Reading a minibinder interface on a MarR-type protein

The target is a bacterial HTH MarR-type domain-containing protein: MKEQYIATTRLIERLHRRFLDVVKAELDRLNIEDINNVQALILFNIGDETLTVGELTLRGCYLGSNVSYNVRKLVENGYLLQERSTHDRRMTRVRLSPKGHELVRKIDAFYGRTAAELAEFGLDVERLGRTNEVLERLDRFWSIHLSRLALIR

The starting design is a 94-residue minibinder: GEEEEIEALADETADLLDESDEKLDEMEELNKDDPDDEEYIEVSDETFSIMDYVYLLFVKYEEGEGVTASNFRYAIKLLEKIIKKQEKEIKRKQ

A model of the two together, with the target as the first chain:
Amino acid sequence: MKEQYIATTRLIERLHRRFLDVVKAELDRLNIEDINNVQALILFNIGDETLTVGELTLRGCYLGSNVSYNVRKLVENGYLLQERSTHDRRMTRVRLSPKGHELVRKIDAFYGRTAAELAEFGLDVERLGRTNEVLERLDRFWSIHLSRLALIR
Amino acid sequence: GEEEEIEALADETADLLDESDEKLDEMEELNKDDPDDEEYIEVSDETFSIMDYVYLLFVKYEEGEGVTASNFRYAIKLLEKIIKKQEKEIKRKQ
């Protein structure tokens, strides 16, 4: 059991870095130079929603405590629009601009091509589905562990 | 009561967050020709870390996740400390 768990944690670390590199390579292919791979993933995860920085932070997949920085740069570079609530100014919200939507469409198309290549590589819908179930269960396991710890001091 | 106290502290936290954001804008403008200044980078990085923490605290408060007056008092302390550093940085560059 321990040996398999350690192997899984090492795979998570390596696969995360490789995935970020894959996204960077696609941005380079598209000649997109005013955002990085983390920022592109933030845009993709927002999609059609209107979210706060806190809600983005809770979604995970953003390393470190730089969500505010990345949101600021994305607004500055025209990918995000800020909205201020008239009833709750504590909860400044962001959504994709037209420029942001265009980038997300390009990333979505890239994911579609990648998914087709994965199927030819032998990672079909059933195998990915089983993988997602395992990863979601592991995510829940760690989330329960973290909820038992004081996260705010 | 207690709920009114926490709400007042949340409002104070939001006021300080807005103040810190305004000072961050001013710092960025003053350092636009010197973005690699070591003092500027240090204060800027600390500011973003505190902002992320405060935004997360607000989401937890909105969701009713047991945010206390002590949590907001700590956030206020962090914001007051960083605002003082930001003011020093602004004066240094002026």
């Amino acid at each position: 059991m321990k040996e398999q768990y350690i192997a899984t944690t090492r795979l998570i670390e390596r696969l995360h870095r490789r995935f970020l590199d894959v996204v960077k390579a696609e941005l380079d292919r598209l000649n997109i130079e005013d955002i990085n791979n983390v920022q592109a993933l933030i845009l993709f995860n927002i999609g059609d929603e209107t979210l706060t920085v806190g809600e983005l932070t809770l979604r995970g997949c953003y390393l470190g405590s730089n969500v505010s920085y990345n949101v600021r740069k994305l607004v500055e570079n025209g990918y995000l629009l800020q909205e201020r609530s008239t009833h709750d100014r504590r909860m400044t919200r962001v959504r994709l601009s037209p420029k942001g939507h265009e980038l997300v469409r390009k990333i979505d198309a890239f994911y579609g091509r990648t998914a087709a290549e994965l199927a030819e590589f032998g990672l079909d819908v059933e195998r990915l589905g089983r993988t997602n179930e395992v990863l979601e269960r592991l995510d829940r396991f760690w989330s329960i562990h973290l909820s038992r710890l004081a996260l705010i001091r | 009561g207690e709920e009114e106290e926490i709400e007042a502290l949340a409002d104070e936290t939001a006021d300080l967050l807005d103040e810190s954001d305004e000072k961050l804008d001013e710092m960025e403008e003053l350092n636009k020709d010197d973005p690699d200044d070591e003092e500027y980078i240090e204060v800027s990085d600390e500011t973003f870390s505190i902002m992320d923490y405060v935004y997360l605290l607000f989401v937890k408060y909105e969701e009713g996740e047991g945010v206390t007056a002590s949590n907001f008092r700590y956030a206020i302390k962090l914001l007051e400390k960083i605002i003082k550093k930001q003011e020093k940085e602004i004066k240094r560059k002026q």

The site includes the target's helical residues V53 to L58 and V67 to R72, and a loop bearing R89 and R90. Binder helix 1 presents acidic side chains to target R72, R89 and R90. Helix 2 lays aromatic and aliphatic side chains against the target, while its D52 hydrogen bonds to the target backbone from N66 to S68.

All structures and outcomes here are computed rather than measured, so experiments might show otherwise. Each variant edits the reference, meaning the best binder so far, initially the starting design.

Variant 1. What happens to binding if we go with F48Y? Prediction: it gets weaker. On helix 2, F48 rests against target S68, Y69 and R72. Tyrosine keeps S68 and Y69 but trades R72 for N66, suggesting that the added hydroxyl shifts the ring to a less useful position in this setting.

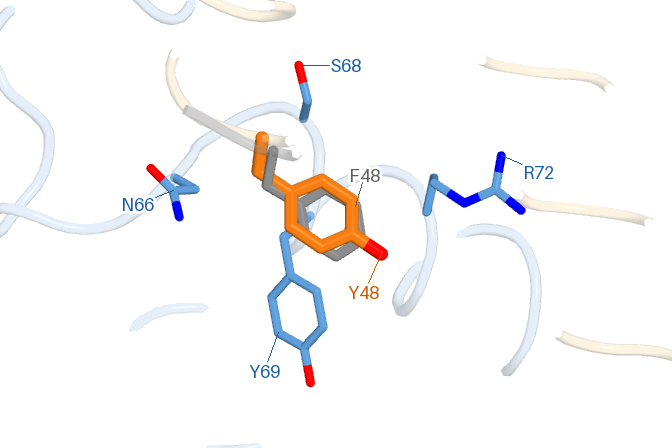
F48Y beside target N66, S68, Y69 and R72, with the old side chain gray, the new one orange and the target's residues blue. In every panel, a dashed line is a polar contact in that particular model; the description keeps to bonds found in a majority of the models.

Variant 2. Following L24F, F58P and Y74G, how does the binder compare with the reference? Prediction: it binds worse. Position 24 still meets target R72, but proline at 58 gives up the ring's contact with target R90. Position 74, on helix 3, has no lasting target contact before or after. Proline and glycine can both destabilize helices, though no single edit can be blamed.

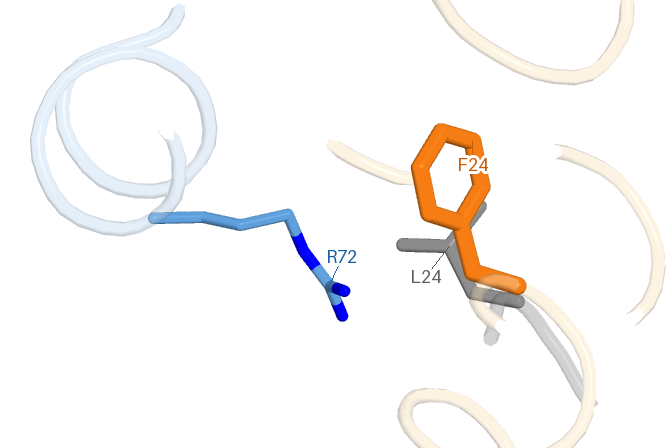
L24F beside target R72.

Variant 3. Does D25S make the binder–target association less stable? Prediction: no, stability is about the same. On helix 1, a salt bridge to target R72 becomes a hydrogen bond. A small polar group appears sufficient, perhaps because the binder's D21 and E28 already offer that arginine negative charge. The reference stays.

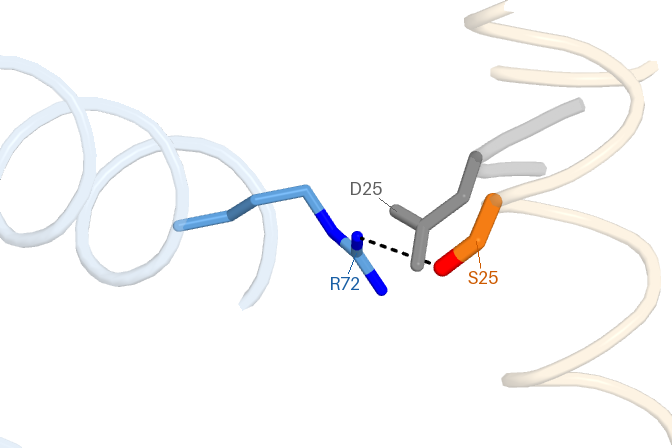
D25S beside target R72.

Variant 4. Can G1S be regarded as beneficial for engaging the target? Prediction: no, it is inconsequential. Neither glycine nor serine at the binder's N-terminus holds a contact with the target, and the edit is not kept.

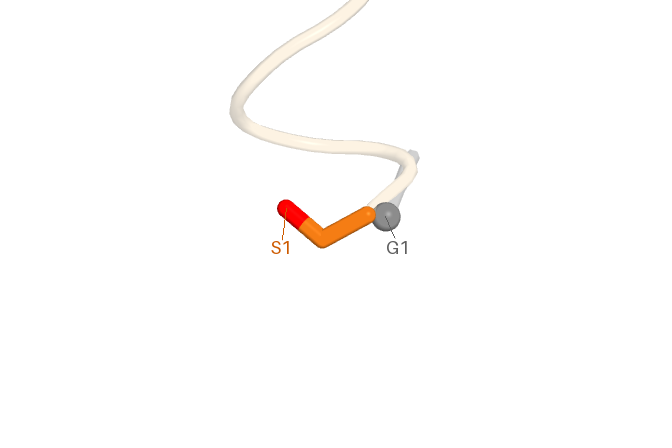
G1S, with no target residue near enough to be drawn.

Variant 5. Is the effect of D25F on affinity enhancing, neutral or detrimental? Prediction: strongly detrimental. Phenylalanine loses the salt bridge and only grazes target R72, while binder L24 and F48 also lose hold of that arginine. Since serine is tolerated, the likely trouble is a bulky ring that cannot hydrogen bond, rather than the missing charge.

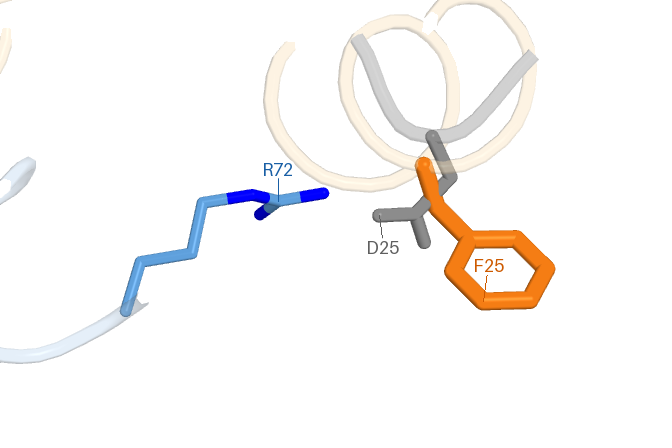
D25F beside target R72.

Variant 6. Is F58D favourable or unfavourable for binding? Prediction: very unfavourable. An acid might seem a natural partner for target R90, against which F58 lies, but the aspartate touches target M91 instead. Salt bridges from binder E7 to target R90 and from binder D18 to target R89 disappear, although binder D21 gains one to target R84. The ring probably helps position this arginine-rich loop.

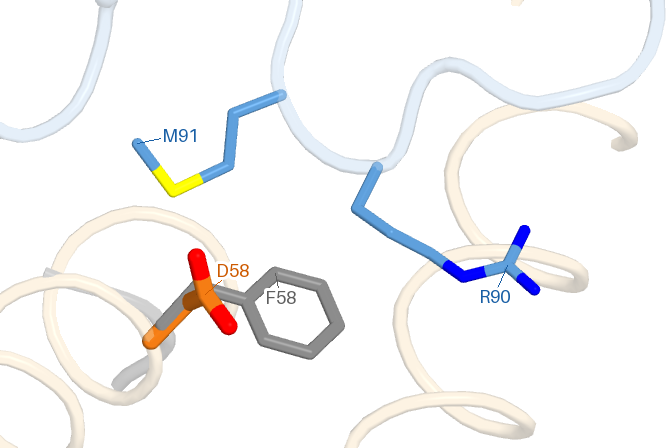
F58D beside target R90 and M91.

Variant 7. What happens to binding with A14G, E62N and E63D together? Prediction: it gets much weaker. N62 removes a like-charge pairing with target D88, but neither it nor D63 makes a lasting contact. G14 only brushes target R90, which loses its salt bridge to binder E7. All the new residues favour helices less than the old ones, which may contribute.

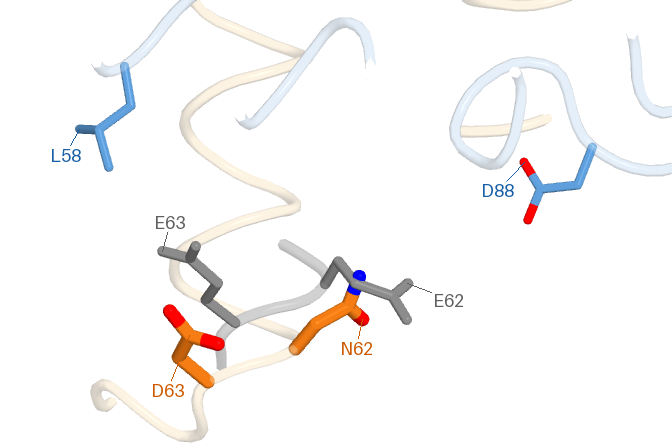
E62N and E63D beside target L58 and D88.

Variant 8. With D25S, F48Y and V59Y, how does the binder compare with the reference? Prediction: it binds better. S25 hydrogen bonds to target R72, and this time Y48 does too, while staying against target S68, Y69 and R72. Y59 keeps valine's contacts with target G54 and L58 and adds E55. Alone, D25S is neutral and F48Y unfavourable, so either V59Y or the combination is presumably responsible. All three edits enter the new reference.

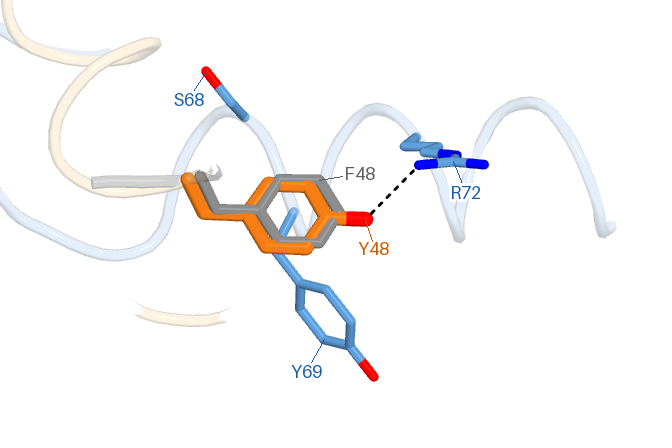
F48Y beside target S68, Y69 and R72.

Variant 9. Does E62M make the association less stable? Prediction: yes, it does. In the current reference, E62 sits near the like charge of target D88, but also forms a salt bridge with target R90 and leans on M91. Methionine keeps only the M91 contact, and binder Y48 loses its hydrogen bond to target R72. The salt bridge seems worth more than the repulsion costs.

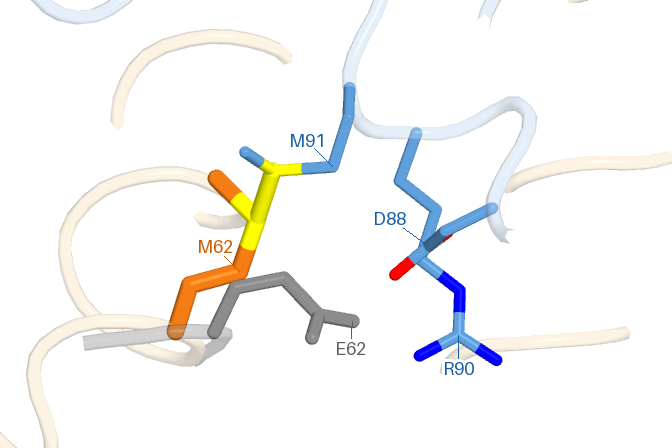
E62M beside target D88, R90 and M91.

Variant 10. Can E28Q, Y48H and L56F together be regarded as beneficial? Prediction: no, they are strongly detrimental. Q28 escapes the like charge of target E76 but forfeits the salt bridge to target R72. H48 leaves target R72 and S68, settling against N66 and Y69. F56 keeps target L58 and adds I152. Loosening the hold on R72 is a plausible cause, though the edits are not separated.

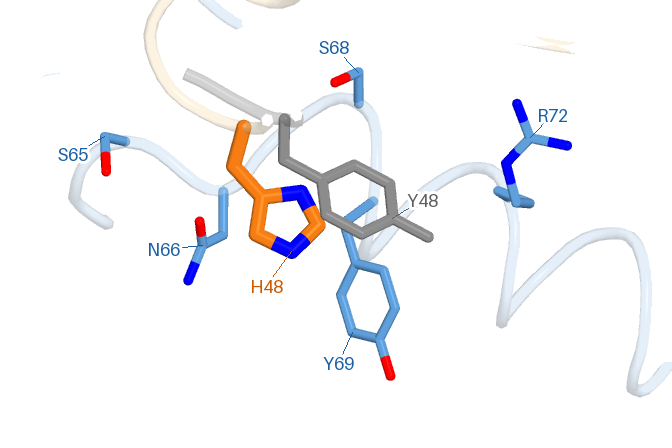
Y48H beside target S65, N66, S68, Y69 and R72.

Variant 11. Is the combined effect of Y48F, Y55H and Y59V on affinity enhancing, neutral or detrimental? Prediction: neutral. F48 keeps the ring's contacts without the hydrogen bond, H55 meets target V53 as tyrosine does, and V59 retains only target G54. The contacts do not explain why these losses cost so little, but the tyrosines are apparently replaceable in this combination. The reference is unchanged.

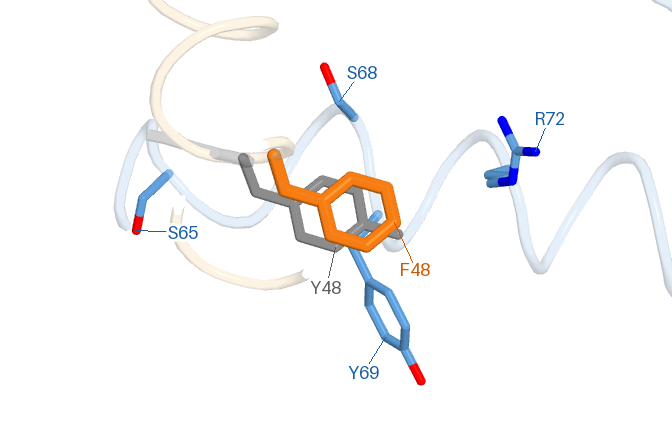
Y48F beside target S65, S68, Y69 and R72.

Variant 12. Is the set A10P, D18K and Y55F favourable or unfavourable for binding? Prediction: very unfavourable. The variant cannot be placed reliably on the target, so its contacts are unknown. Proline may disrupt helix 1 near target R90, and lysine puts positive charge where D18 pairs with target R89. F55 removes the hydroxyl from the ring beside target V53. Their separate effects are unresolved.

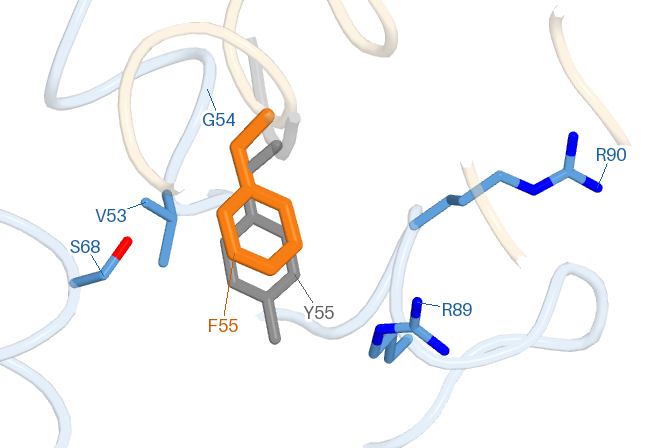
Y55F with target V53, G54, S68, R89 and R90.

Variant 13. What happens to binding if we go with K60L? Prediction: it improves. K60, on helix 2, has no lasting target contact, whereas leucine nestles against R148 and I152 near the target's C-terminus. Binder Y53 also gains contact with I152, including a hydrogen bond to its backbone. A nonpolar side chain probably suits this patch better than a positive charge beside an arginine. The gain comes even though binder Y48 loses its hydrogen bond, and K60L joins the reference.

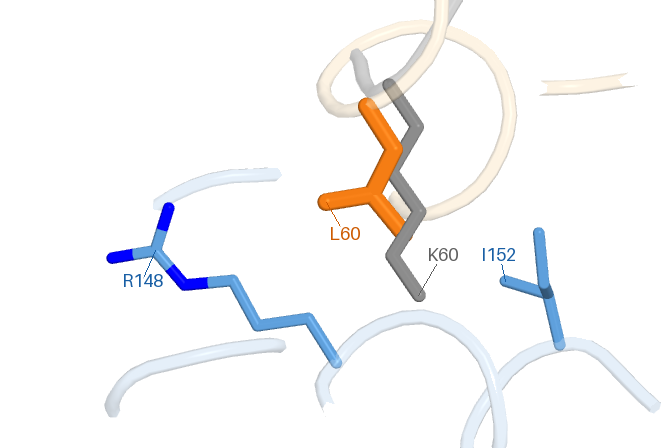
K60L beside target R148 and I152.

Variant 14. Following Y59A, how does the binder compare with the reference? Prediction: it binds worse. Y59 now spans target G54, E55, L58 and M91, while alanine reaches only G54 and L58. New contacts elsewhere, including a salt bridge from binder E63 to target R148, do not compensate. Alanine is probably too small here, although valine is tolerated among the edits of variant 11.

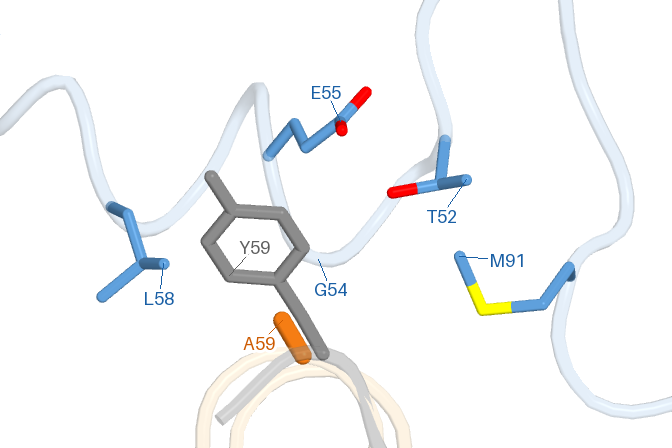
Y59A beside target T52, G54, E55, L58 and M91.

Variant 15. Do D11L, Y55E and E62I make the association less stable? Prediction: yes, much less stable. L11 gives up a salt bridge to target R90 and a backbone hydrogen bond with target R89. I62 touches target R90 and M91 but cannot form a salt bridge, and E55 sets a charge against the target's nonpolar V53. Binder D15 also loses its pairing with target R89. Depriving the loop of acidic partners is a likely contributor.

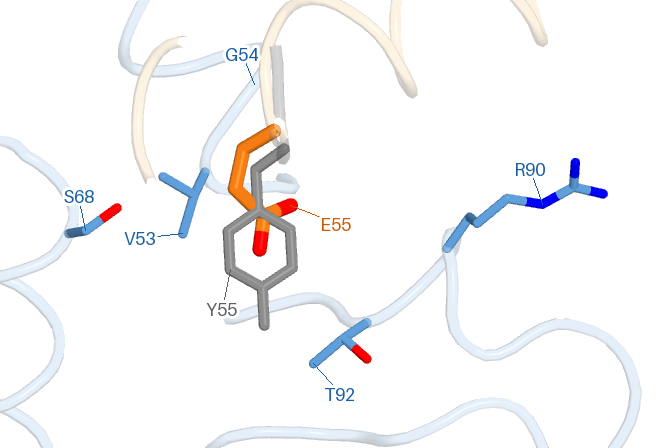
Y55E beside target V53, G54, S68, R90 and T92.

Variant 16. Can D52H, Y55F and F58Y together be regarded as beneficial? Prediction: no, they are strongly detrimental. No dependable bound arrangement emerges. In the reference, D52 accepts hydrogen bonds from the backbone of target N66, V67 and S68 and from the S68 side chain, a role that bulkier histidine is unlikely to fill. The other edits remove a hydroxyl beside target V53 and add one beside target R90. Y55F also appears in variant 12, so D52H cannot be singled out.

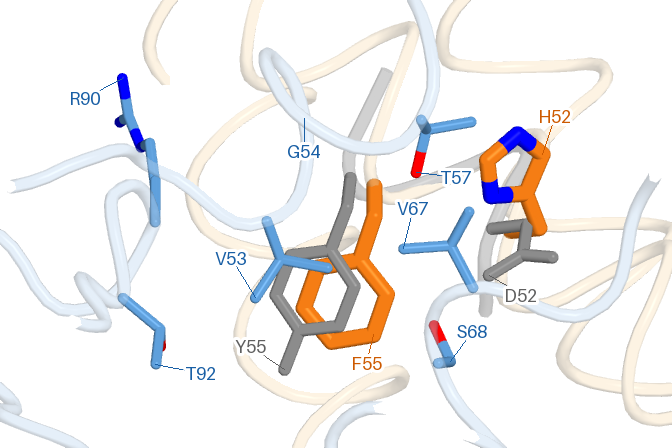
D52H and Y55F laid onto the reference's pose, beside target V53, G54, T57, V67, S68, R90 and T92.

The best design overall is variant 13, carrying D25S, F48Y, V59Y and K60L. It is predicted to bind far better than the start, with a confidently modelled interface: GEEEEIEALADETADLLDESDEKLSEMEELNKDDPDDEEYIEVSDETYSIMDYVYLLFYLYEEGEGVTASNFRYAIKLLEKIIKKQEKEIKRKQ

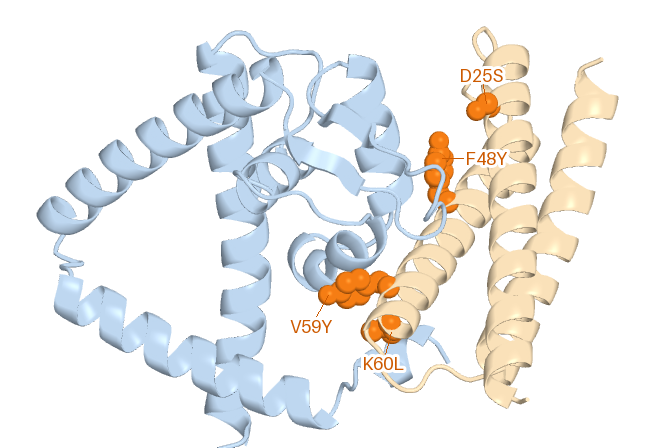
The whole final complex, with the target pale blue, the binder pale orange and the side chains that differ from the start as orange spheres.

What does this target want from a binder? The predictions favour acids at binder positions 7, 11, 15, 18 and 62, facing target R89 and R90, with phenylalanine at 58 against R90. Around target R72, they favour acids at 21 and 28, a small polar residue at 25, and phenylalanine or, in the right company, tyrosine at 48. D52 hydrogen bonds to target N66 through S68 in the best design, though it is never edited alone.

Along the rest of helix 2, the predictions favour a ring at 55 against target V53 and something larger than alanine at 59. Leucine at 60 extends the interface to target R148 and I152, alongside binder Y53, L56 and L57. They argue against a bulky nonpolar residue at 25, an acid at 58, and giving up the E62 salt bridge to escape target D88. Proline or glycine within the helices also looks risky, although that evidence comes only from combined edits.